Designing a minibinder for PRTRC system protein E

The target is PRTRC system protein E from a Lentisphaeria bacterium, or possibly one domain of it.

Target sequence: MLLKELSKIAAQSGNSRLVISYNGDDKYALGVSDGVTTPLVVNGTLVELQTAIAEKLPGYLELAAKEAAEKKAKEEAARHEAEVKAVETKLKQEAAARKAAEKKAAEENKAAQGELSLF

The site combines a strand running from target N15 to G24, neighbouring strand residues Y28 and L30, and helical surfaces around L3 and L46. The starting 93-residue binder pairs its first strand with the target's strand and sets its first helix near target L46.

Starting binder, the first lead: QSRLTLTITFRRPPSKDEGVDPFQLTIEFLSADEPTPETFRFFRRMIAYLIISLFGDEELAKKFQELFKKIENKEYKPSFKFTFKIFLKDKKN

Here is the predicted structure of the unmutated complex.
Amino acid sequence: MLLKELSKIAAQSGNSRLVISYNGDDKYALGVSDGVTTPLVVNGTLVELQTAIAEKLPGYLELAAKEAAEKKAKEEAARHEAEVKAVETKLKQEAAARKAAEKKAAEENKAAQGELSLF
Amino acid sequence: QSRLTLTITFRRPPSKDEGVDPFQLTIEFLSADEPTPETFRFFRRMIAYLIISLFGDEELAKKFQELFKKIENKEYKPSFKFTFKIFLKDKKN
């Protein structure tokens, strides 16, 4: 069922569109797209459209599913990379702050030891 | 050259929650024919014919006919746009 297949595309890609145009004299044009994959376009009589949809729609669904999966994988990888970098930056900042605090404490202790040694 | 254009769009709006997400179904018609009650009835019949012929879905075709019947006594325009929220249903064999 064509509408069921359109909903599958929308679930995968977030968007699906079907355009049917009638030009009179049993002449139709049909297009299916998800905004990412090259659109499926067929022209002909109603019978010719039915045949072309049966032949071409399964392949289109596979291609659209593949491209949607690739886009999602790229987005997930980018998000993970950004998250890792944010954690690394925070850890470097914490290490630098810890090192600075240790240096300050050491300088204060050295100054205190210097005062006592004057006595 | 197109006398009638039917556009059906399924779009998932941004969602905060997973699980059952509503889809937006937009159905749009554009006609070069004069917008009259007769033209509107022609659109209704042609759309039902196309849905049955291309999709084999008589129940959906009936729903579209009922939708157009509800607006038949309103304004007639060369184009109409309807937007619905649809929840995905479980598959049936």

All structures and outcomes here come from computation, not measurement. Each variant is built on the current lead and compared with it. Residues belong to the binder unless marked as the target's.

T7 rests against target R17 and V19. Is predicted binding stronger or weaker with T7L?

Result: Weaker. No reliable pose emerges. Threonine branches close to the backbone, which suits a strand, and leucine may support the pairing less well.

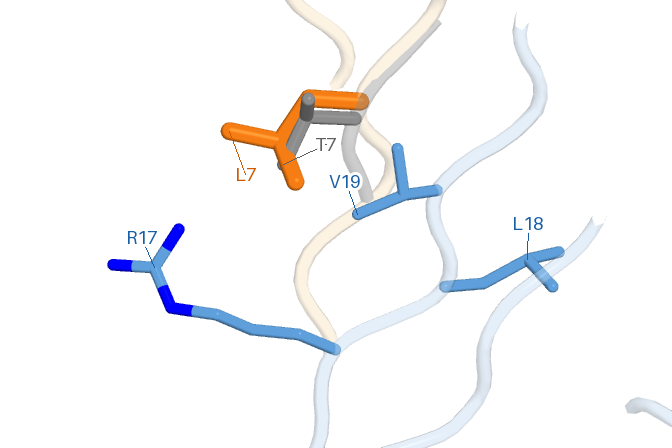
T7L beside target R17, L18 and V19, with the old side chain gray, the new one orange and the target blue. Only one of the repeated predictions is pictured each time, with dashes for its possible hydrogen bonds; the text follows the consensus of the predictions, so the two can differ.

R3 shares a backbone hydrogen bond with target Y22, while T9 grazes target N15 to R17. If I introduce R3L/T9D, does predicted binding go down?

Result: No, it holds about steady, and the lead stays. L3 keeps the bond and meets target N23, and D9 forms a salt bridge with target R17. T7 loses target V19, perhaps offsetting these gains.

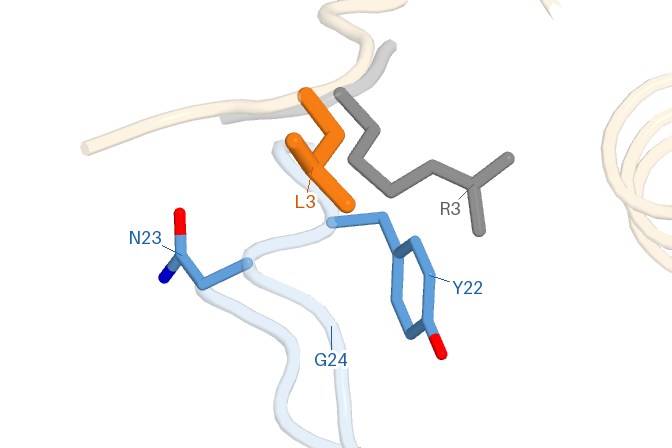
R3L beside target Y22, N23 and G24.

L6 bonds to and packs against target I20, R12 bonds to target G14, L54 touches target L46, and K91 has no steady partner. Is L6Y/R12H/L54R/K91R a predicted upgrade?

Result: No, it is a large downgrade, with no dependable pose. Tyrosine may crowd target I20, or arginine may suit a greasy contact poorly, but no substitution is isolated.

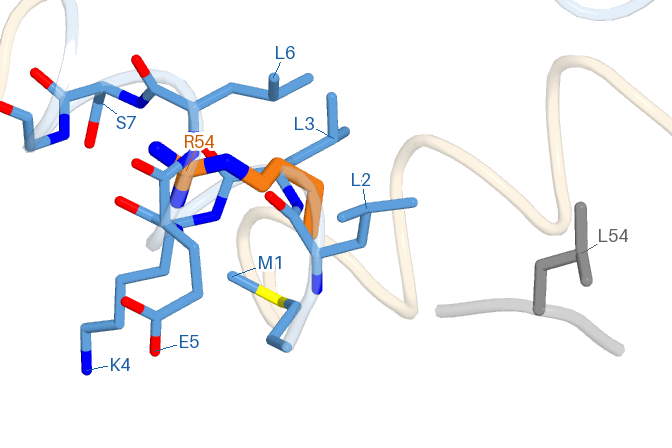
L54R, overlaid on the earlier pose, near target M1 to K8.

Q1 brushes target N23, L4 pairs with target Y22, L54 contacts target L46, and L88 skims target S7. Which way does Q1E/L4I/L54Y/L88M shift predicted affinity?

Result: Downward. The pose becomes uncertain, leaving no contacts to explain the loss.

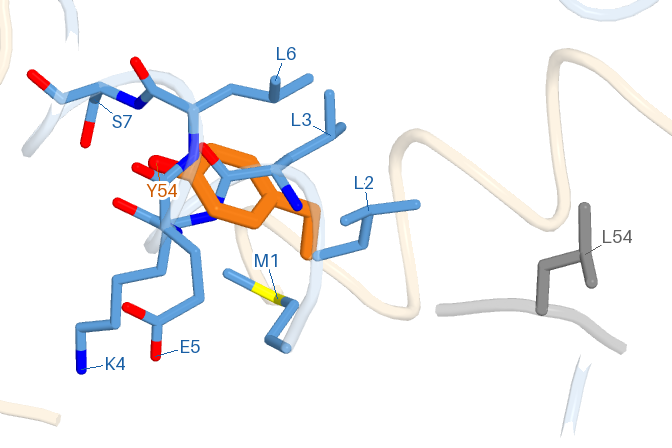
L54Y, overlaid on the earlier pose, near target M1 to S7.

I8 meets target L18 through both backbone and side chain. Pick the word for predicted binding with I8T: stronger or weaker?

Result: Much weaker, with no convincing pose. Threonine keeps the branching but brings a hydroxyl, which probably sits badly against leucine.

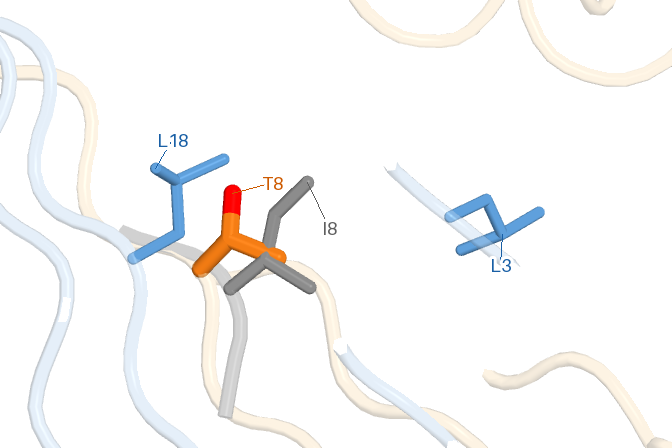
I8T beside target L3 and L18.

T7 lies against target R17 and V19, and L60 against target L3, while T9 and R11 only graze the target around N15. Does T7S/T9V/R11K/L60Y lower predicted binding?

Result: Yes, it drops sharply, and the binder cannot be placed reliably. Lost branching at 7 or added bulk at 60 could be responsible.

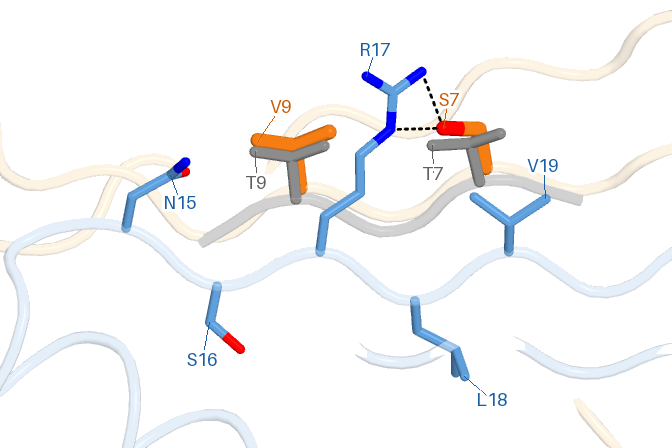
T7S/T9V along target N15 to V19.

F10 nestles against target L3, L6 and S7 and bonds to target S16. F55 covers target L2, L3 and L18. Does F10Y/F55T improve on the lead in prediction?

Result: No, it is a downgrade without a clear pose. Both substitutions add polarity at largely hydrophobic contacts, and either could matter.

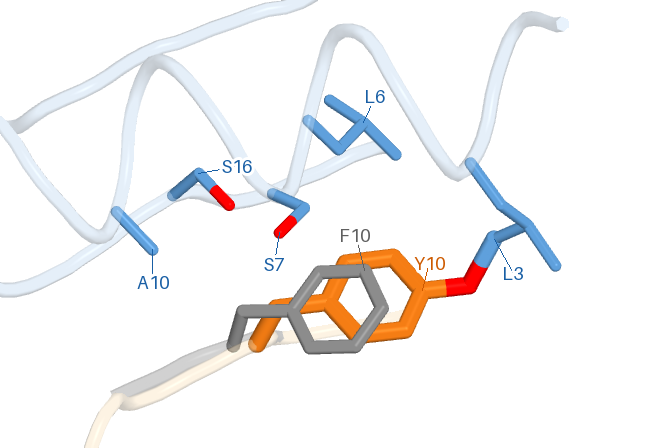
F10Y among target L3, L6, S7, A10 and S16.

R3 pairs with target Y22, and Y49 leans on target L46 from the first helix. In which direction does R3H/Y49F move computed affinity?

Result: Upward, and this becomes the lead. H3 hydrogen-bonds to target N23, and F49 reaches target I20 and Q50. The pose shifts, bringing M46 onto target I20 and L46 while F55 leaves target L2 and L3. Shedding the hydroxyl may let the ring settle into a greasier spot, though H3 may also contribute.

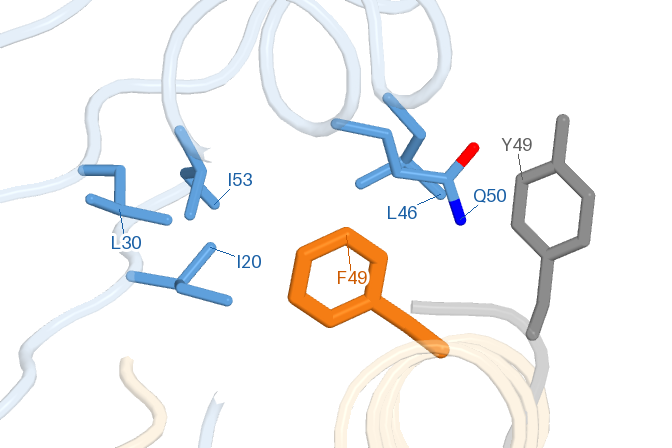
Y49F among target I20, L30, L46, Q50 and I53, with the old binder overlaid on the new pose.

L6 holds target I20 by backbone and side chain, and T9 started with only glancing contacts. Is modelled binding stronger or weaker with L6E/T9S?

Result: Far weaker, with no trustworthy pose. A charge against target I20 is the likeliest cause, although serine also removes branching from the strand.

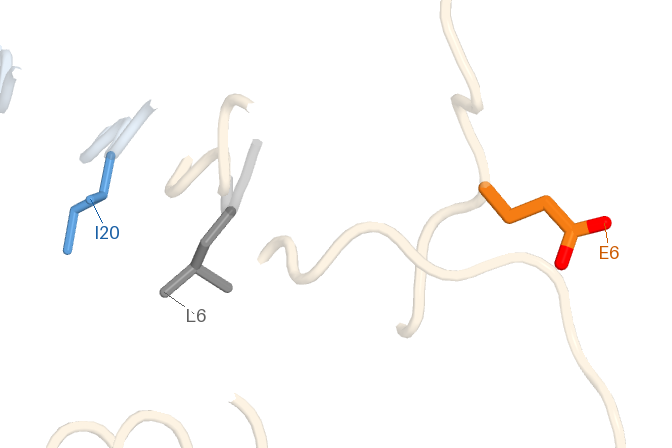
L6E, overlaid on the earlier pose, beside target I20.

F42 touches target Y22 and Y28, and S53 now bonds to the backbone of target L2. If I introduce F42I/S53Q, does expected binding fall?

Result: No, it rises, and both substitutions carry forward. I42 keeps target Y22, and Q53 bonds through its backbone to target M1 and L2. R45 gains a salt bridge with target D26, and F49 reaches target L30. The helix may be seated better.

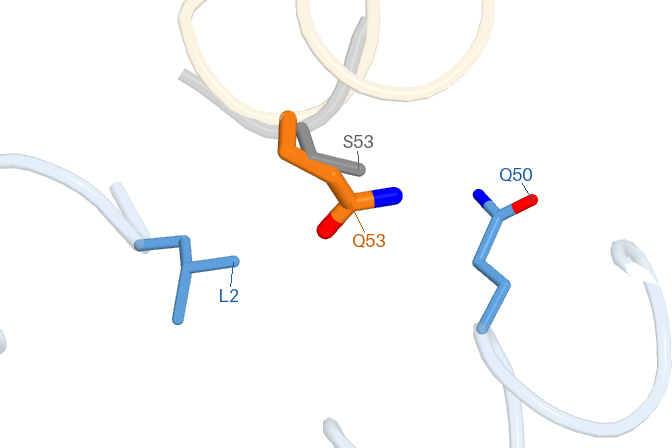
S53Q beside target L2 and Q50.

S2 grazes target Y22, L6 sits on target I20, L54 now contacts target L3, and K92 has no regular partner. Is S2P/L6I/L54S/K92L a predicted upgrade?

Result: Yes, and it takes the lead. I6 keeps target I20, L92 finds target A11, and Q53 adds a backbone bond to target L3. P2 and S54 make only light contact, and F49 loses target Q50 and I53. Strand-friendly isoleucine or the new bond may help, but the credit cannot be divided.

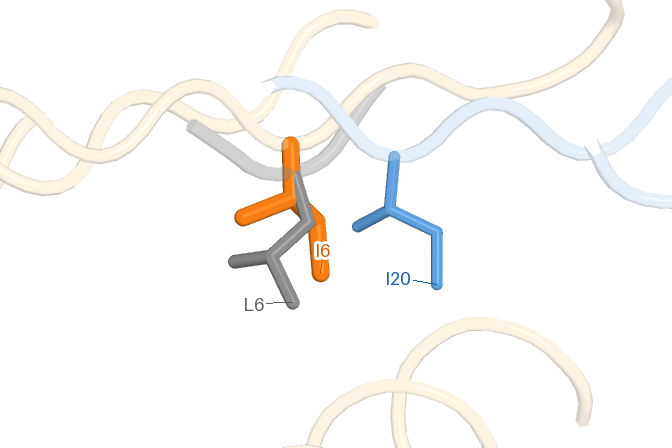
L6I beside target I20.

I8 packs against target L18, and R45 forms a salt bridge with target D26. Predict how I8V/R45Y shifts affinity.

Result: Neither direction; affinity is likely about unchanged, and the lead stays. V8 keeps target L18, while Y45 merely brushes target Y28 and L46. The salt bridge seems dispensable. Valine is threonine's size, so the earlier I8T loss probably reflects polarity.

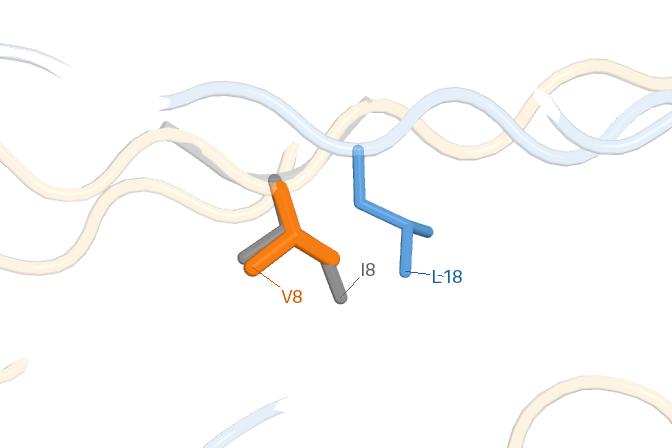
I8V beside target L18.

I6 contacts target I20, T7 target R17 and V19, and F64 target L3, while R12 skims target A11 and G14. Stronger or weaker: what is predicted for I6L/T7I/R12Y/F64G?

Result: Weaker. I7 keeps its partners and Y12 gains packing on target A10 and A11, but L6 loses its side-chain contact and G64 lets go of target L3. Glycine may also destabilize the second helix.

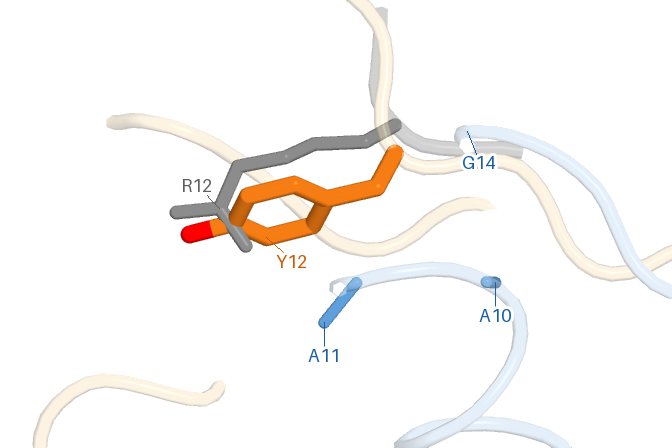
R12Y near target A10, A11 and G14.

M46 lies among target I20, S21, Y22 and Y28. Does M46W reduce predicted binding?

Result: Yes, steeply. W46 touches target I20 and L46, but the pose shifts, pulling I6 and F49 off target I20 and I42 off target Y22. The rigid ring probably cannot fit where flexible methionine does.

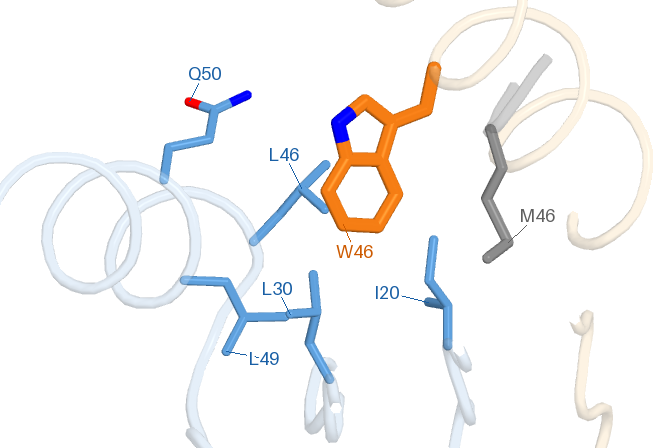
M46W among target I20, L30, L46, L49 and Q50, with the old binder overlaid on the new pose.

F55, in a loop, now makes just a backbone bond with target M1. Is F55E a predicted step up?

Result: Yes, and it becomes the lead. E55 keeps that bond, G56 gains one with target K4, and F49 regains target Q50 and I53. With the ring no longer packed as it was at the start, a charged residue plausibly suits this loop, near the target's amino terminus and K4.

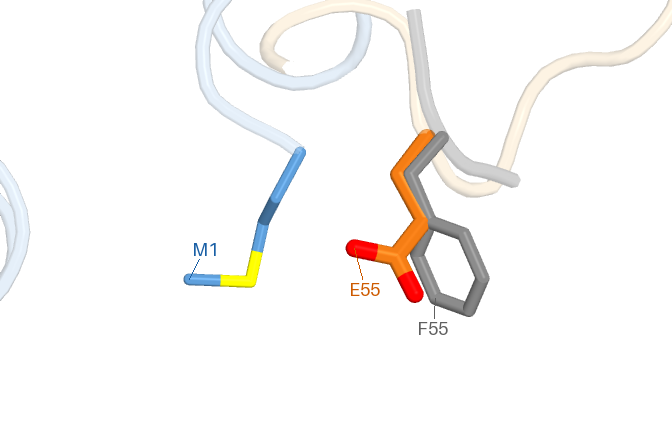
F55E beside target M1.

G19 and N93 sit in loops without steady target contact. Where does G19V/N93Q take computed affinity?

Result: Downward. Neither new residue engages the target. R12 gains a bond to target Q12 and F49 loses target I53, but the contacts offer no clear explanation.

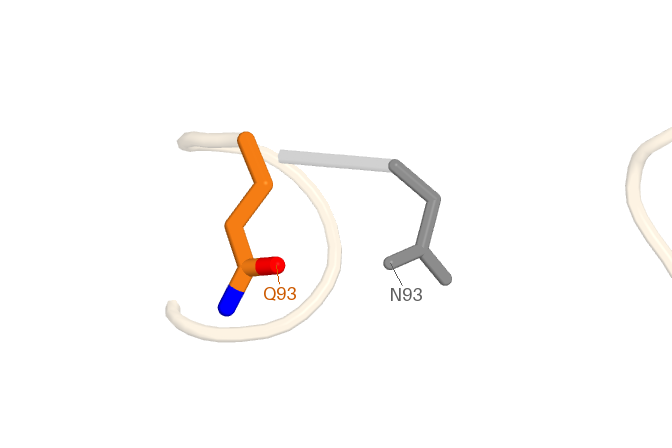
N93Q, with the old binder overlaid on the new pose and no target residue close enough to draw.

K91 rests on target S7, and N93 has no steady partner. Is predicted binding stronger or weaker with K91A/N93Q?

Result: Weaker. A91 scarcely reaches target S7, Q93 grazes target K4, and F49 again loses target I53. The shorter side chain at 91 may matter, but N93Q appears in both losses and could contribute.

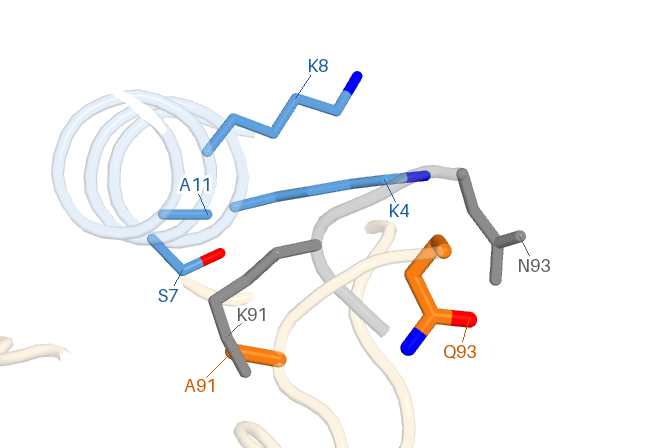
K91A/N93Q near target K4, S7, K8 and A11.

L4 contacts target Y22, F10 target L6 and S7, M46 target I20, S21 and Y28, and L88 target A11. If I introduce L4T/F10Q/M46F/L88V, does modelled binding go down?

Result: Yes, by a wide margin. Q10 hydrogen-bonds to target S7 and F46 keeps methionine's partners, but packing on target Y22 by position 4, on target L6 and on target A11 by position 88 disappears. Q53 and E55 also lose backbone bonds to the target's first residues. Lost hydrophobic cover and a ring at 46 are both plausible causes.

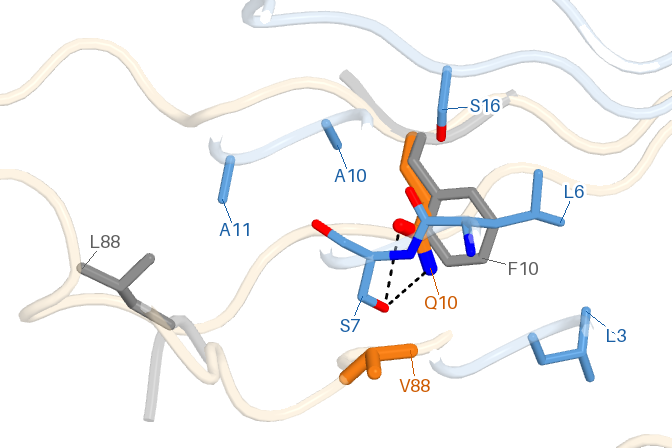
F10Q/L88V near target L3, L6, S7, A10, A11 and S16.

The best design overall carries S2P/R3H/L6I/F42I/Y49F/S53Q/L54S/F55E/K92L. It is predicted to bind far better than the start, with a confidently modelled interface.

Final binder: QPHLTITITFRRPPSKDEGVDPFQLTIEFLSADEPTPETFRIFRRMIAFLIIQSEGDEELAKKFQELFKKIENKEYKPSFKFTFKIFLKDKLN

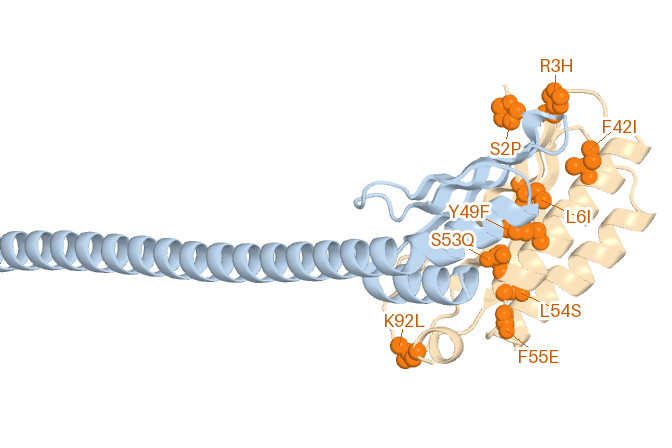
The final complex, with the target pale blue, the binder pale orange and the changed side chains as orange spheres.

The predictions favor a binder strand paired along target G14 to Y22, with hydrophobic side chains facing the target: L4 on target Y22, I6 on target I20, isoleucine or valine at 8 on target L18, and F10 on target L6. Threonine suits position 7.

In the first helix, they favor flexible M46 near target I20 and Y28, and F49 among target I20, L30, L46 and I53. Q53, E55 and G56 hold target M1 to K4 through backbone bonds, while L60 and F64 cover target L3.

The clearest things to avoid are polarity at 8, tryptophan at 46 and leucine at 7. Charge or bulk at 6, polar groups at 10, glycine at 64 and glutamine at 93 also look unfavorable, though each appears only alongside other substitutions.